# Nanobody design against a Morganellaceae GGDEF domain protein

The target is a GGDEF domain-containing protein from Morganellaceae.

Target sequence: MLLEDRFEQLKRHLNRNKSNQESTFNIVFIDLNNFKIINDTHGHAFGDKSRISFAKALHESIREEDTASRISGDEFVLLLEQQDHPLDVSLFFERLDKNVARQLKENNCPIKLEYSFGLATYPNDGESLKSLLHVADNRMYDMKKQPKQ

Starting nanobody (numbered sequentially, like the target): QVQLQESGGGLVQPGGSLRLSCAASGRTGRTYETGWFRQAPGKGREFVASIFELVGSTDYTDSVKGRFTISRDNAKNTMYLQMNNLKPEDTATYYCARATRIVDETRPENYDHWGQGTQVTVSS

The predicted pose of the binder on its target:
């Protein structure tokens, strides 16, 4: 209900406000890496604090018109609107990384919390929620397969 | 590792009803699609119905719309296929399946875990 309804509301809003420039928005699928290991190493209370820190950082990193939905304990989906110009993906994730580091410090979680993400753009990557989520999931899966350490 | 087991198949007359069950056991990873496929002798596996787990929406192949209903009982970790107004063309081995990726639900190659199947026979 919530994610699909928000997606359709956003499509309707953009279609009503369309100008000569094509309006877009982004779907971002995010998964926290290796969270079972964090729970096993530091305990579930520590793991819960880490997830809370990440959720707070996400909230701080999006704008009022953007949407963040938690799908499971370790998975999130974002709907990021674009205004008059394309979203700078690097700048958004740089802001997210800074906010994650700050939230972890404030909650006394001395870990490096890593995540994987995939991004899809309406309408170029698809026009339905499921097709966009398919593209984002594939990009996130490809990121997980690459060694980072 | 998830294991899937179908039950509820059998012999029915045209117009009859059956309810198939798919019980999941073992370690369940992330699941984004849960579906039913069927296979008649000499044919490939045909998509029947599915649930897109992220939002709970359902999809059905055209030949079963209005007659079949897919549903789930999360407390029992069991998926169901209610089949009403059965026709001889519905005769097949029915399989449940799960995908760990967000996929085109109609393609059997996109599913990672399969049950062993249950036979449904609709006599003419």
């Amino acid at each position: 209900m919530l994610l699909e309804d928000r997606f359709e509301q956003l499509k309707r809003h953009l279609n009503r406000n369309k100008s000569n420039q094509e309006s877009t928005f982004n779907i971002v699928f995010i998964d926290l890496n290796n969270f079972k290991i964090i729970n096993d190493t530091h305990g579930h209370a520590f793991g819960d604090k880490s997830r809370i820190s990440f959720a707070k950082a996400l909230h701080e990193s999006i704008r009022e018109e953007d949407t963040a939905s938690r799908i499971s304990g370790d998975e999130f989906v974002l709907l990021l609107e674009q205004q008059d110009h394309p979203l700078d993906v690097s700048l958004f994730f740089e802001r997210l990384d800074k906010n994650v580091a700050r939230q972890l410090k404030e909650n006394n979680c001395p870990i490096k919390l890593e995540y994987s993400f995939g991004l899809a753009t309406y309408p170029n990557d698809g026009e339905s929620l499921k097709s966009l989520l398919h593209v984002a999931d594939n990009r996130m899966y490809d990121m997980k397969k690459q060694p980072k350490q | 590792q998830v294991q899937l087991q179908e039950s509820g198949g059998g012999l029915v007359q045209p117009g009859g009803s059956l309810r198939l069950s798919c019980a999941a056991s073992g370690r369940t990873g992330r699941t984004y699609e849960t579906g039913w496929f069927r296979q008649a002798p000499g044919k490939g596996r045909e998509f029947v119905a599915s649930i897109f787990e992220l939002v709970g929406s359902t999809d059905y192949t055209d030949s079963v719309k209005g007659r079949f209903t897919i549903s789930r009982d999360n407390a029992k970790n069991t998926m169901y296929l209610q089949m009403n107004n059965l026709k001889p063309e519905d005769t097949a081995t029915y399989y449940c399946a799960r995908a760990t990726r967000i996929v085109d639900e109609t393609r059997p190659e996109n599913y990672d875990h399969w049950g062993q199947g249950t036979q449904v026979t609709v006599s003419s």

All structures here are predicted, and every binding outcome is computed from them rather than measured.

## 1. Tyr32Leu

Next to the starting design, the Tyr32Leu variant is predicted to bind the target better. In the binder's CDR1, Tyr32 rests against target Phe29 and hydrogen-bonds to target Glu75, whereas leucine makes no consistent contact. These losses do not explain the gain, although binder Arg30 also stops sitting close to the like-charged target Lys144, which may ease repulsion. The variant becomes the parent, the design on which further changes are made.

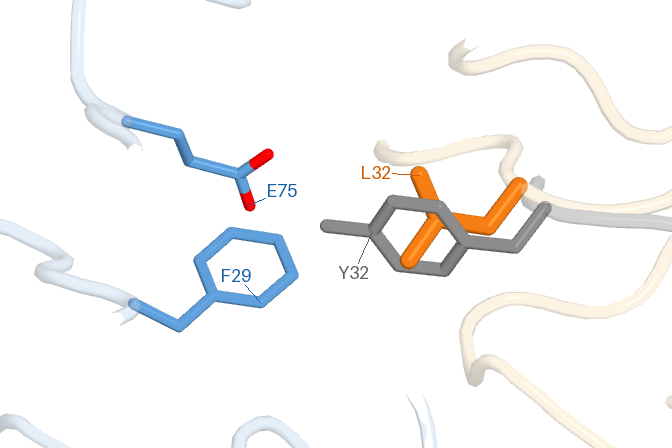
Tyr32Leu beside target Phe29 and Glu75, with the old side chain in gray, the new one in orange and target residues in blue. Each close-up shows one of several predicted models, with close polar atoms joined by dashes; a bond that most other predictions lack is treated as absent in the text.

## 2. Val103Tyr

The model says Val103Tyr weakens the interface. Valine in CDR3 only grazes target Lys130 and His134, and the larger tyrosine does the same while also brushing target Asn138. The contacts give no clear reason for the decline, and the parent keeps Val103.

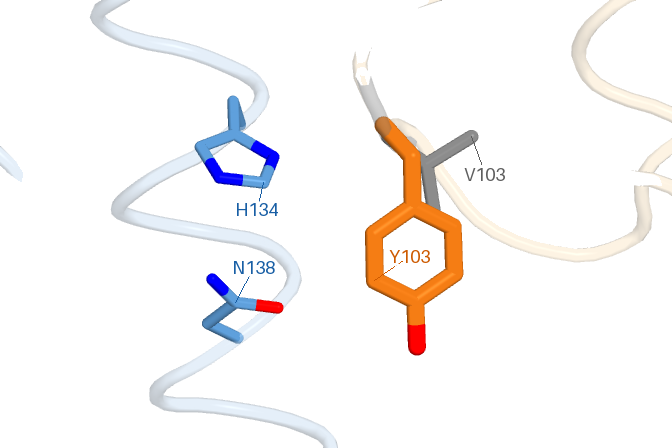
Val103Tyr with target His134 and Asn138.

## 3. Glu33Tyr/Ile102Val/Glu105Asp

With Glu33Tyr/Ile102Val/Glu105Asp in place, predicted binding is far weaker than for the parent, and the model cannot place the binder reliably. In the parent, binder Glu33 and Glu105 both form salt bridges with target Lys130. Binder Ile102 lies against target Phe29, Lys130, Leu133, His134 and Asp137, and its backbone hydrogen-bonds to the last two.

The changes remove one negative charge, shorten the other's reach and trim a central nonpolar side chain. Any of these could contribute, and none is kept.

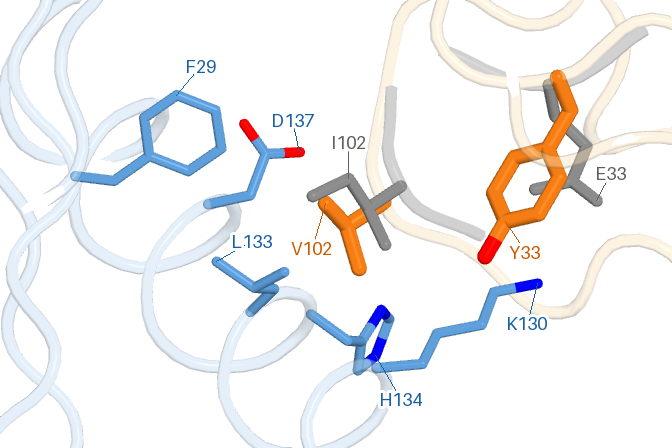
Ile102Val and Glu33Tyr laid onto the parent's pose, with target Phe29, Lys130, Leu133, His134 and Asp137.

## 4. Ile102Arg

Compared with the parent, the Ile102Arg variant is predicted to bind far worse. No dependable pose emerges. Arginine might seem a good partner for target Asp137, but the isoleucine it replaces also lies against target Phe29 and Leu133. That nonpolar surface probably accommodates a long, charged side chain poorly, and Ile102 stays.

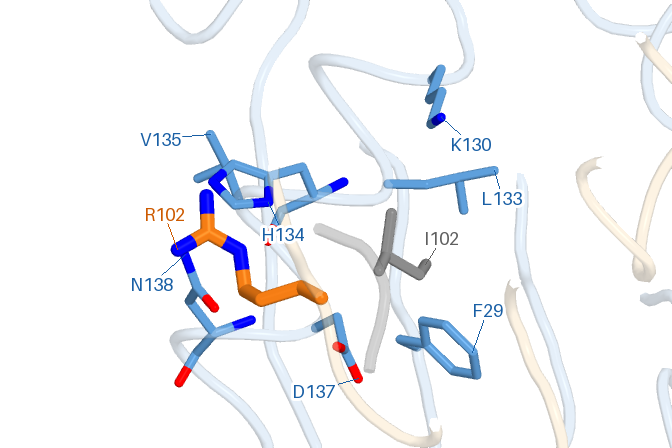
Ile102Arg laid onto the parent's pose, with target residues including Phe29, Leu133, His134 and Asp137.

## 5. Arg27Tyr/Phe52Gln

The model says Arg27Tyr/Phe52Gln greatly weakens the interface, leaving the binder's position uncertain. In the parent, Arg27 of CDR1 merely sits near a like charge, target Lys36, while Phe52 of CDR2 presses against target Lys130 and Leu133. Trading that ring for a polar amide is the likelier cause, though the two changes are not separated. The parent stands.

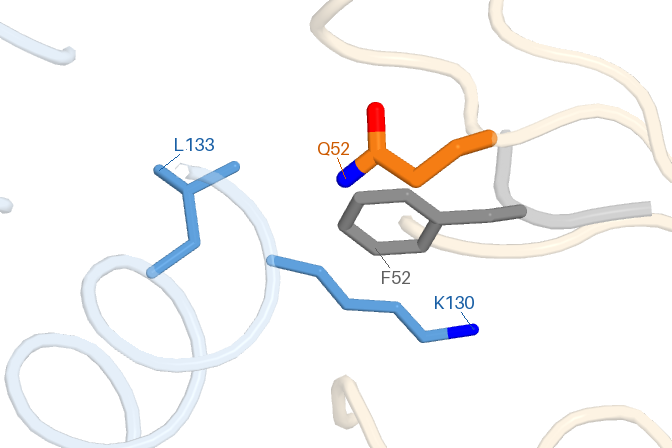
Phe52Gln with target Lys130 and Leu133.

## 6. Arg27Trp/Phe52Leu/Ile102Val

With Arg27Trp/Phe52Leu/Ile102Val in place, binding is expected to be far weaker. The model again finds no convincing arrangement. Besides removing the charge near target Lys36, the variant shrinks binder residues 52 and 102, which both touch target Lys130 and Leu133 in the parent. Staying nonpolar may not be enough if the fit loosens, but no single change can be blamed. All are dropped.

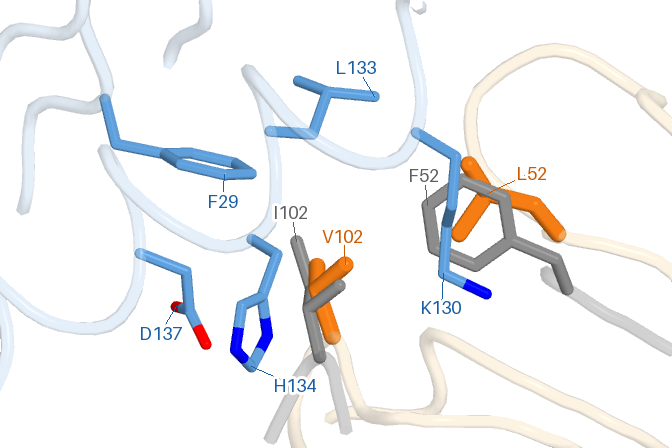
Ile102Val and Phe52Leu with target Phe29, Lys130, Leu133, His134 and Asp137.

## 7. Glu105Asp

Next to the parent, the Glu105Asp variant is predicted to bind about equally well. The shorter acid in CDR3 loses the salt bridge to target Lys130, while neighboring binder Asp104 settles against target His134. The bridge thus appears dispensable, and this change alone is unlikely to account for the loss in trial 3. The parent keeps Glu105.

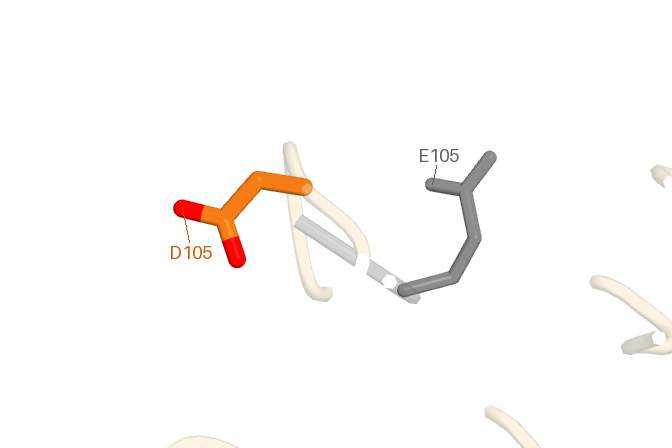
Glu105Asp with the old binder laid onto the new pose, where no target residue is close enough to be drawn.

## 8. Arg27Ala/Leu32Lys/Val103Tyr

The model says Arg27Ala/Leu32Lys/Val103Tyr strengthens the interface. Alanine removes the positive charge near target Lys36. Lys32 reaches target Phe29 and forms a salt bridge with target Glu75, where leucine had no lasting contact, and Tyr103 now rests on target His134. Binder Arg30 exchanges its bridge to target Asp137 for bridges to target Asp31 and Asp74, though it is again close to target Lys144.

Better charge matching between CDR1 and this acidic patch is a plausible explanation, especially as Val103Tyr alone was unfavorable, but the credit cannot be divided. The variant becomes the parent.

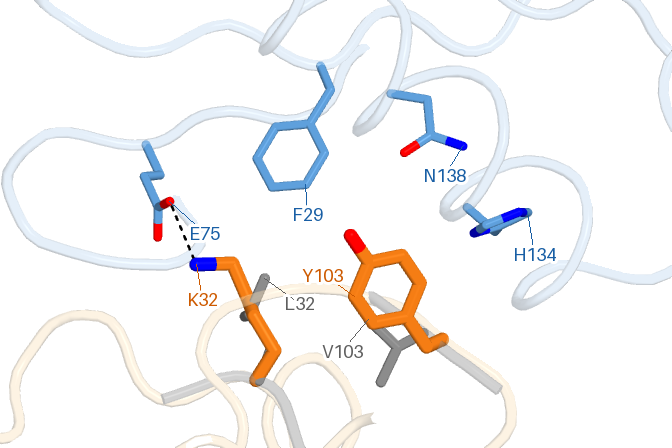
Val103Tyr and Leu32Lys with target Phe29, Glu75, His134 and Asn138.

## 9. Phe52Met/Arg101Pro

With Phe52Met/Arg101Pro in place, predicted binding is far weaker, and no trustworthy pose remains. The parent's Arg101, in CDR3, lies along target Asp137 and Tyr141, forms a salt bridge with Asp137 and hydrogen-bonds to target Asn138. Proline can supply neither polar interaction and may distort the loop. Methionine also replaces the flat ring against target Lys130 and Leu133 with a flexible chain. Either could matter, and both are discarded.

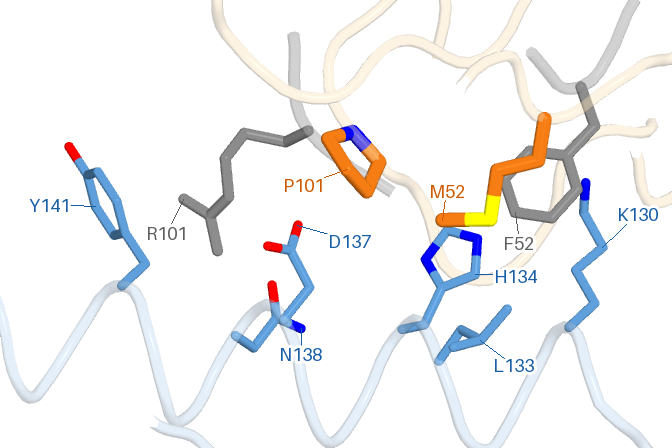
Arg101Pro and Phe52Met with target Lys130, Leu133, His134, Asp137, Asn138 and Tyr141.

## 10. Phe52Tyr/Arg101Ser/Glu105Arg

Against the parent, the Phe52Tyr/Arg101Ser/Glu105Arg variant is predicted to bind far worse. Its placement is unreliable, so only the old contacts offer clues. Serine lacks the charge and length that Arg101 brings to target Asp137, Asn138 and Tyr141. Arg105 puts a positive charge where glutamate paired with target Lys130, and Tyr52 adds a hydroxyl to the ring beside target Leu133. The effects cannot be untangled, and the parent is retained.

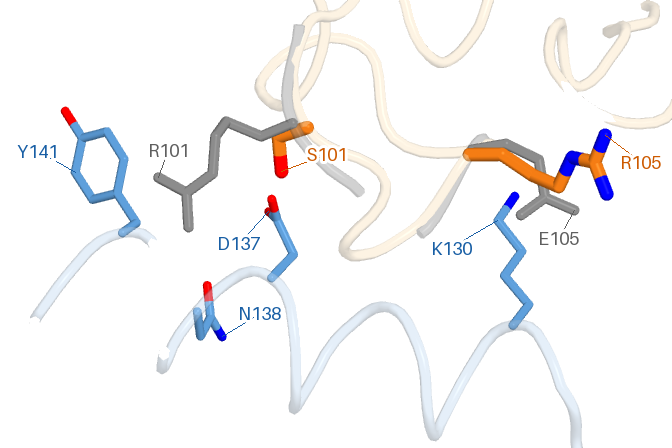
Arg101Ser and Glu105Arg laid onto the parent's pose, with target Lys130, Asp137, Asn138 and Tyr141.

## 11. Arg101Asn

The model says Arg101Asn weakens the interface severely, to the point that it cannot settle on a pose. Asparagine can still hydrogen-bond, but it is neutral and short. This suggests that the position needs arginine's charge for target Asp137, its reach along target Tyr141, or both. Losing Arg101 may therefore be enough to explain trials 9 and 10, and it stays in the parent.

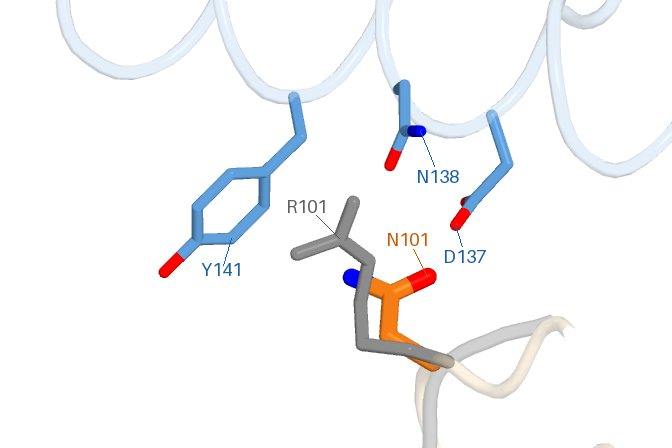
Arg101Asn laid onto the parent's pose, with target Asp137, Asn138 and Tyr141.

## 12. Ile102His

With Ile102His in place, binding is expected to be far weaker. The modelled complex is too uncertain to show new contacts. Like arginine, histidine brings polar nitrogens to the surface formed by target Phe29 and Leu133, probably giving up water without finding suitable partners. The parent keeps Ile102.

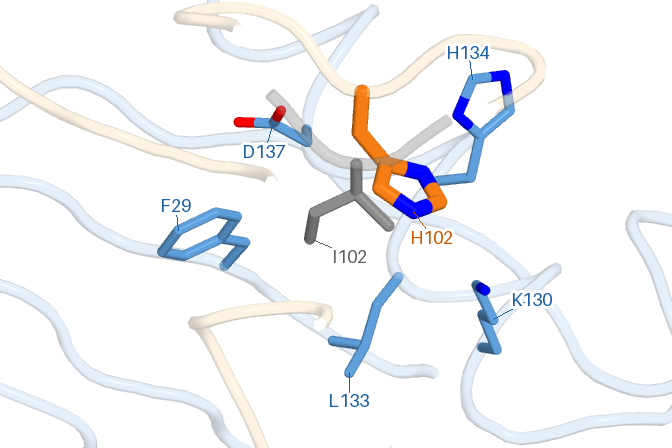
Ile102His with target Phe29, Lys130, Leu133, His134 and Asp137.

## 13. Tyr103His/Glu105Asp

Next to the parent, the Tyr103His/Glu105Asp variant is predicted to bind better. His103 only skims target Lys130 and His134, whereas tyrosine rested on His134. As in trial 7, Asp105 gives up the Lys130 salt bridge and binder Asp104 comes against target His134. Binder Ile102 also loses touch with Lys130.

Glu105Asp was neutral on an earlier parent, which points to His103 or the pairing, but the contacts do not readily explain the gain. Both changes are carried forward.

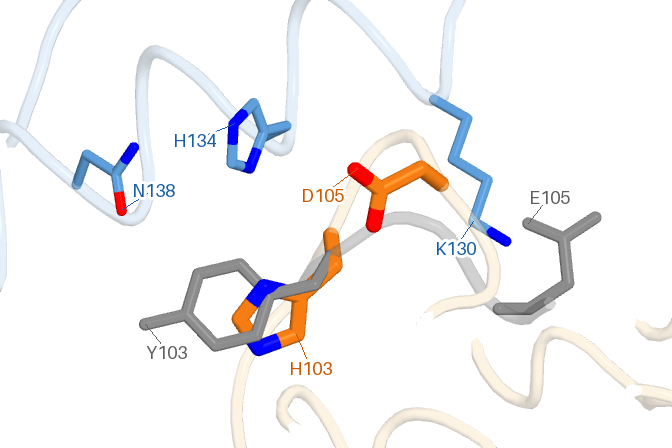
Tyr103His and Glu105Asp with target Lys130, His134 and Asn138.

## 14. Phe52Leu/His103Tyr

The model says Phe52Leu/His103Tyr greatly weakens the interface. Leu52 keeps contact with target Lys130 but not Leu133, and Tyr103 touches target Lys130 and His134 as lightly as histidine does. Elsewhere in CDR2, Leu54 gains contact with target Phe29, and Val55 with target Leu3 and Leu129, yet these do not compensate. Losing the ring at 52 may be responsible, but the change at 103 also undoes part of the last improvement. Neither is kept.

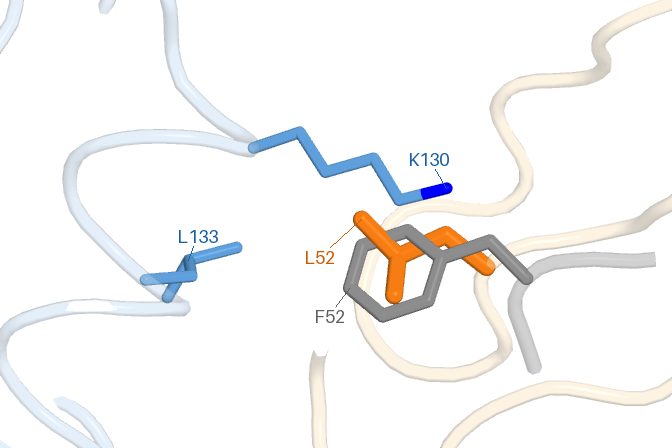
Phe52Leu with target Lys130 and Leu133.

## 15. Ile102Phe

With Ile102Phe in place, predicted binding is stronger than for the parent. Phenylalanine keeps the contacts with target Phe29, Leu133 and Asp137 and the backbone hydrogen bonds to His134 and Asp137. It no longer lies against His134, but reaches target Ile71. Binder Arg30 now rests against target Glu75, while binder Phe52 loses contact with Leu133.

A larger nonpolar side chain seems to fill this site better. Given the results for arginine and histidine, neither bulk nor a ring appears sufficient without that nonpolar character. The variant becomes the parent.

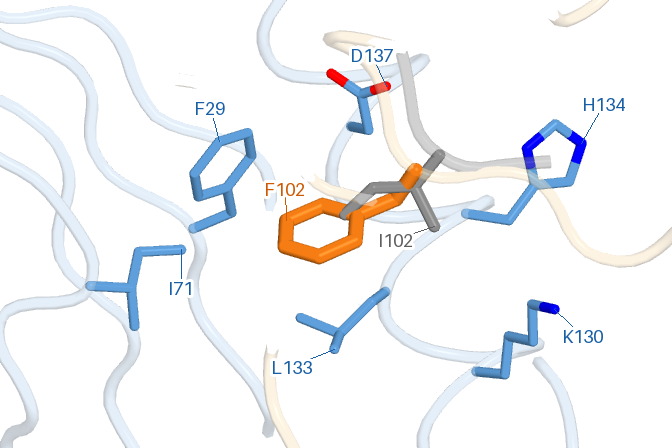
Ile102Phe with target Phe29, Ile71, Lys130, Leu133, His134 and Asp137.

## 16. Arg30Leu

Compared with the parent, the Arg30Leu variant is predicted to bind worse. Arg30 forms salt bridges with target Asp31, Asp74 and Glu75, whereas leucine only grazes target Ser72 and Glu75. Pairing with this acidic cluster appears to outweigh any repulsion from nearby target Lys144, and Arg30 stays.

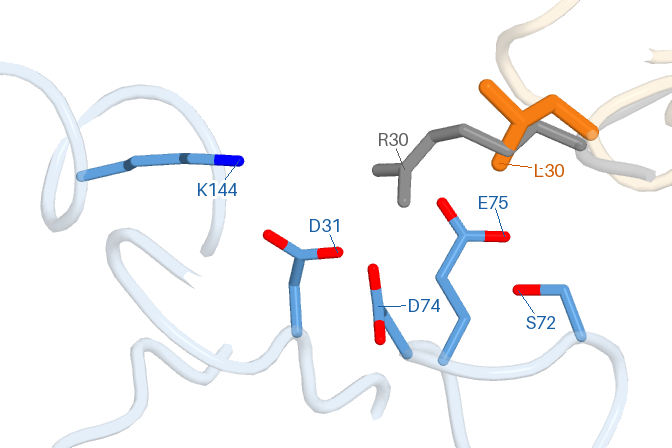
Arg30Leu with target Asp31, Ser72, Asp74, Glu75 and Lys144.

## The final design and what the target favors

The best design is the one from trial 15, which differs from the start by Arg27Ala/Tyr32Lys/Ile102Phe/Val103His/Glu105Asp. It is predicted to bind far better than the starting nanobody, with a confidently modelled interface.

Final sequence: QVQLQESGGGLVQPGGSLRLSCAASGATGRTKETGWFRQAPGKGREFVASIFELVGSTDYTDSVKGRFTISRDNAKNTMYLQMNNLKPEDTATYYCARATRFHDDTRPENYDHWGQGTQVTVSS

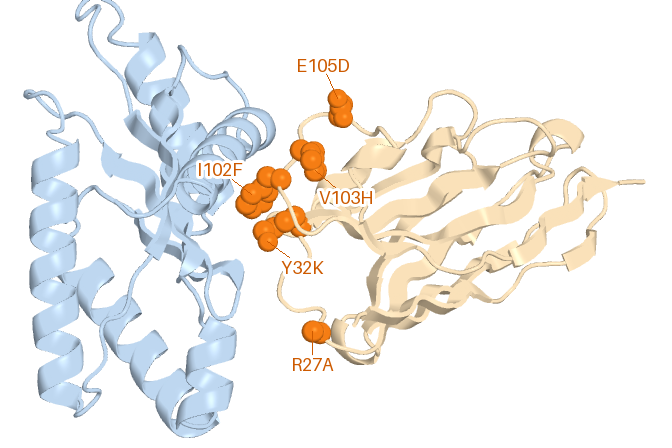
The whole final complex, with the target in pale blue, the binder in pale orange and side chains that differ from the start as orange spheres.

The predictions favor a large nonpolar side chain at binder position 102, with phenylalanine the best of those tried. It sits against target Phe29, Ile71 and Leu133 while its backbone bonds to His134 and Asp137. Next to it they favor Arg101, which engages target Asp137, Asn138 and Tyr141. In CDR1, positive charge suits the acidic patch of target Asp31, Asp74 and Glu75, as shown directly for Arg30 and suggested for Lys32.

Binder Phe52 and Glu33, both at target Lys130, are best retained, although they were only ever replaced alongside other changes. The salt bridge from binder position 105 appears optional, and the preference at 103 may depend on the rest of the design. The predictions argue against polar or charged side chains at 102, short neutral ones at 101, and removing the positive charge at 30.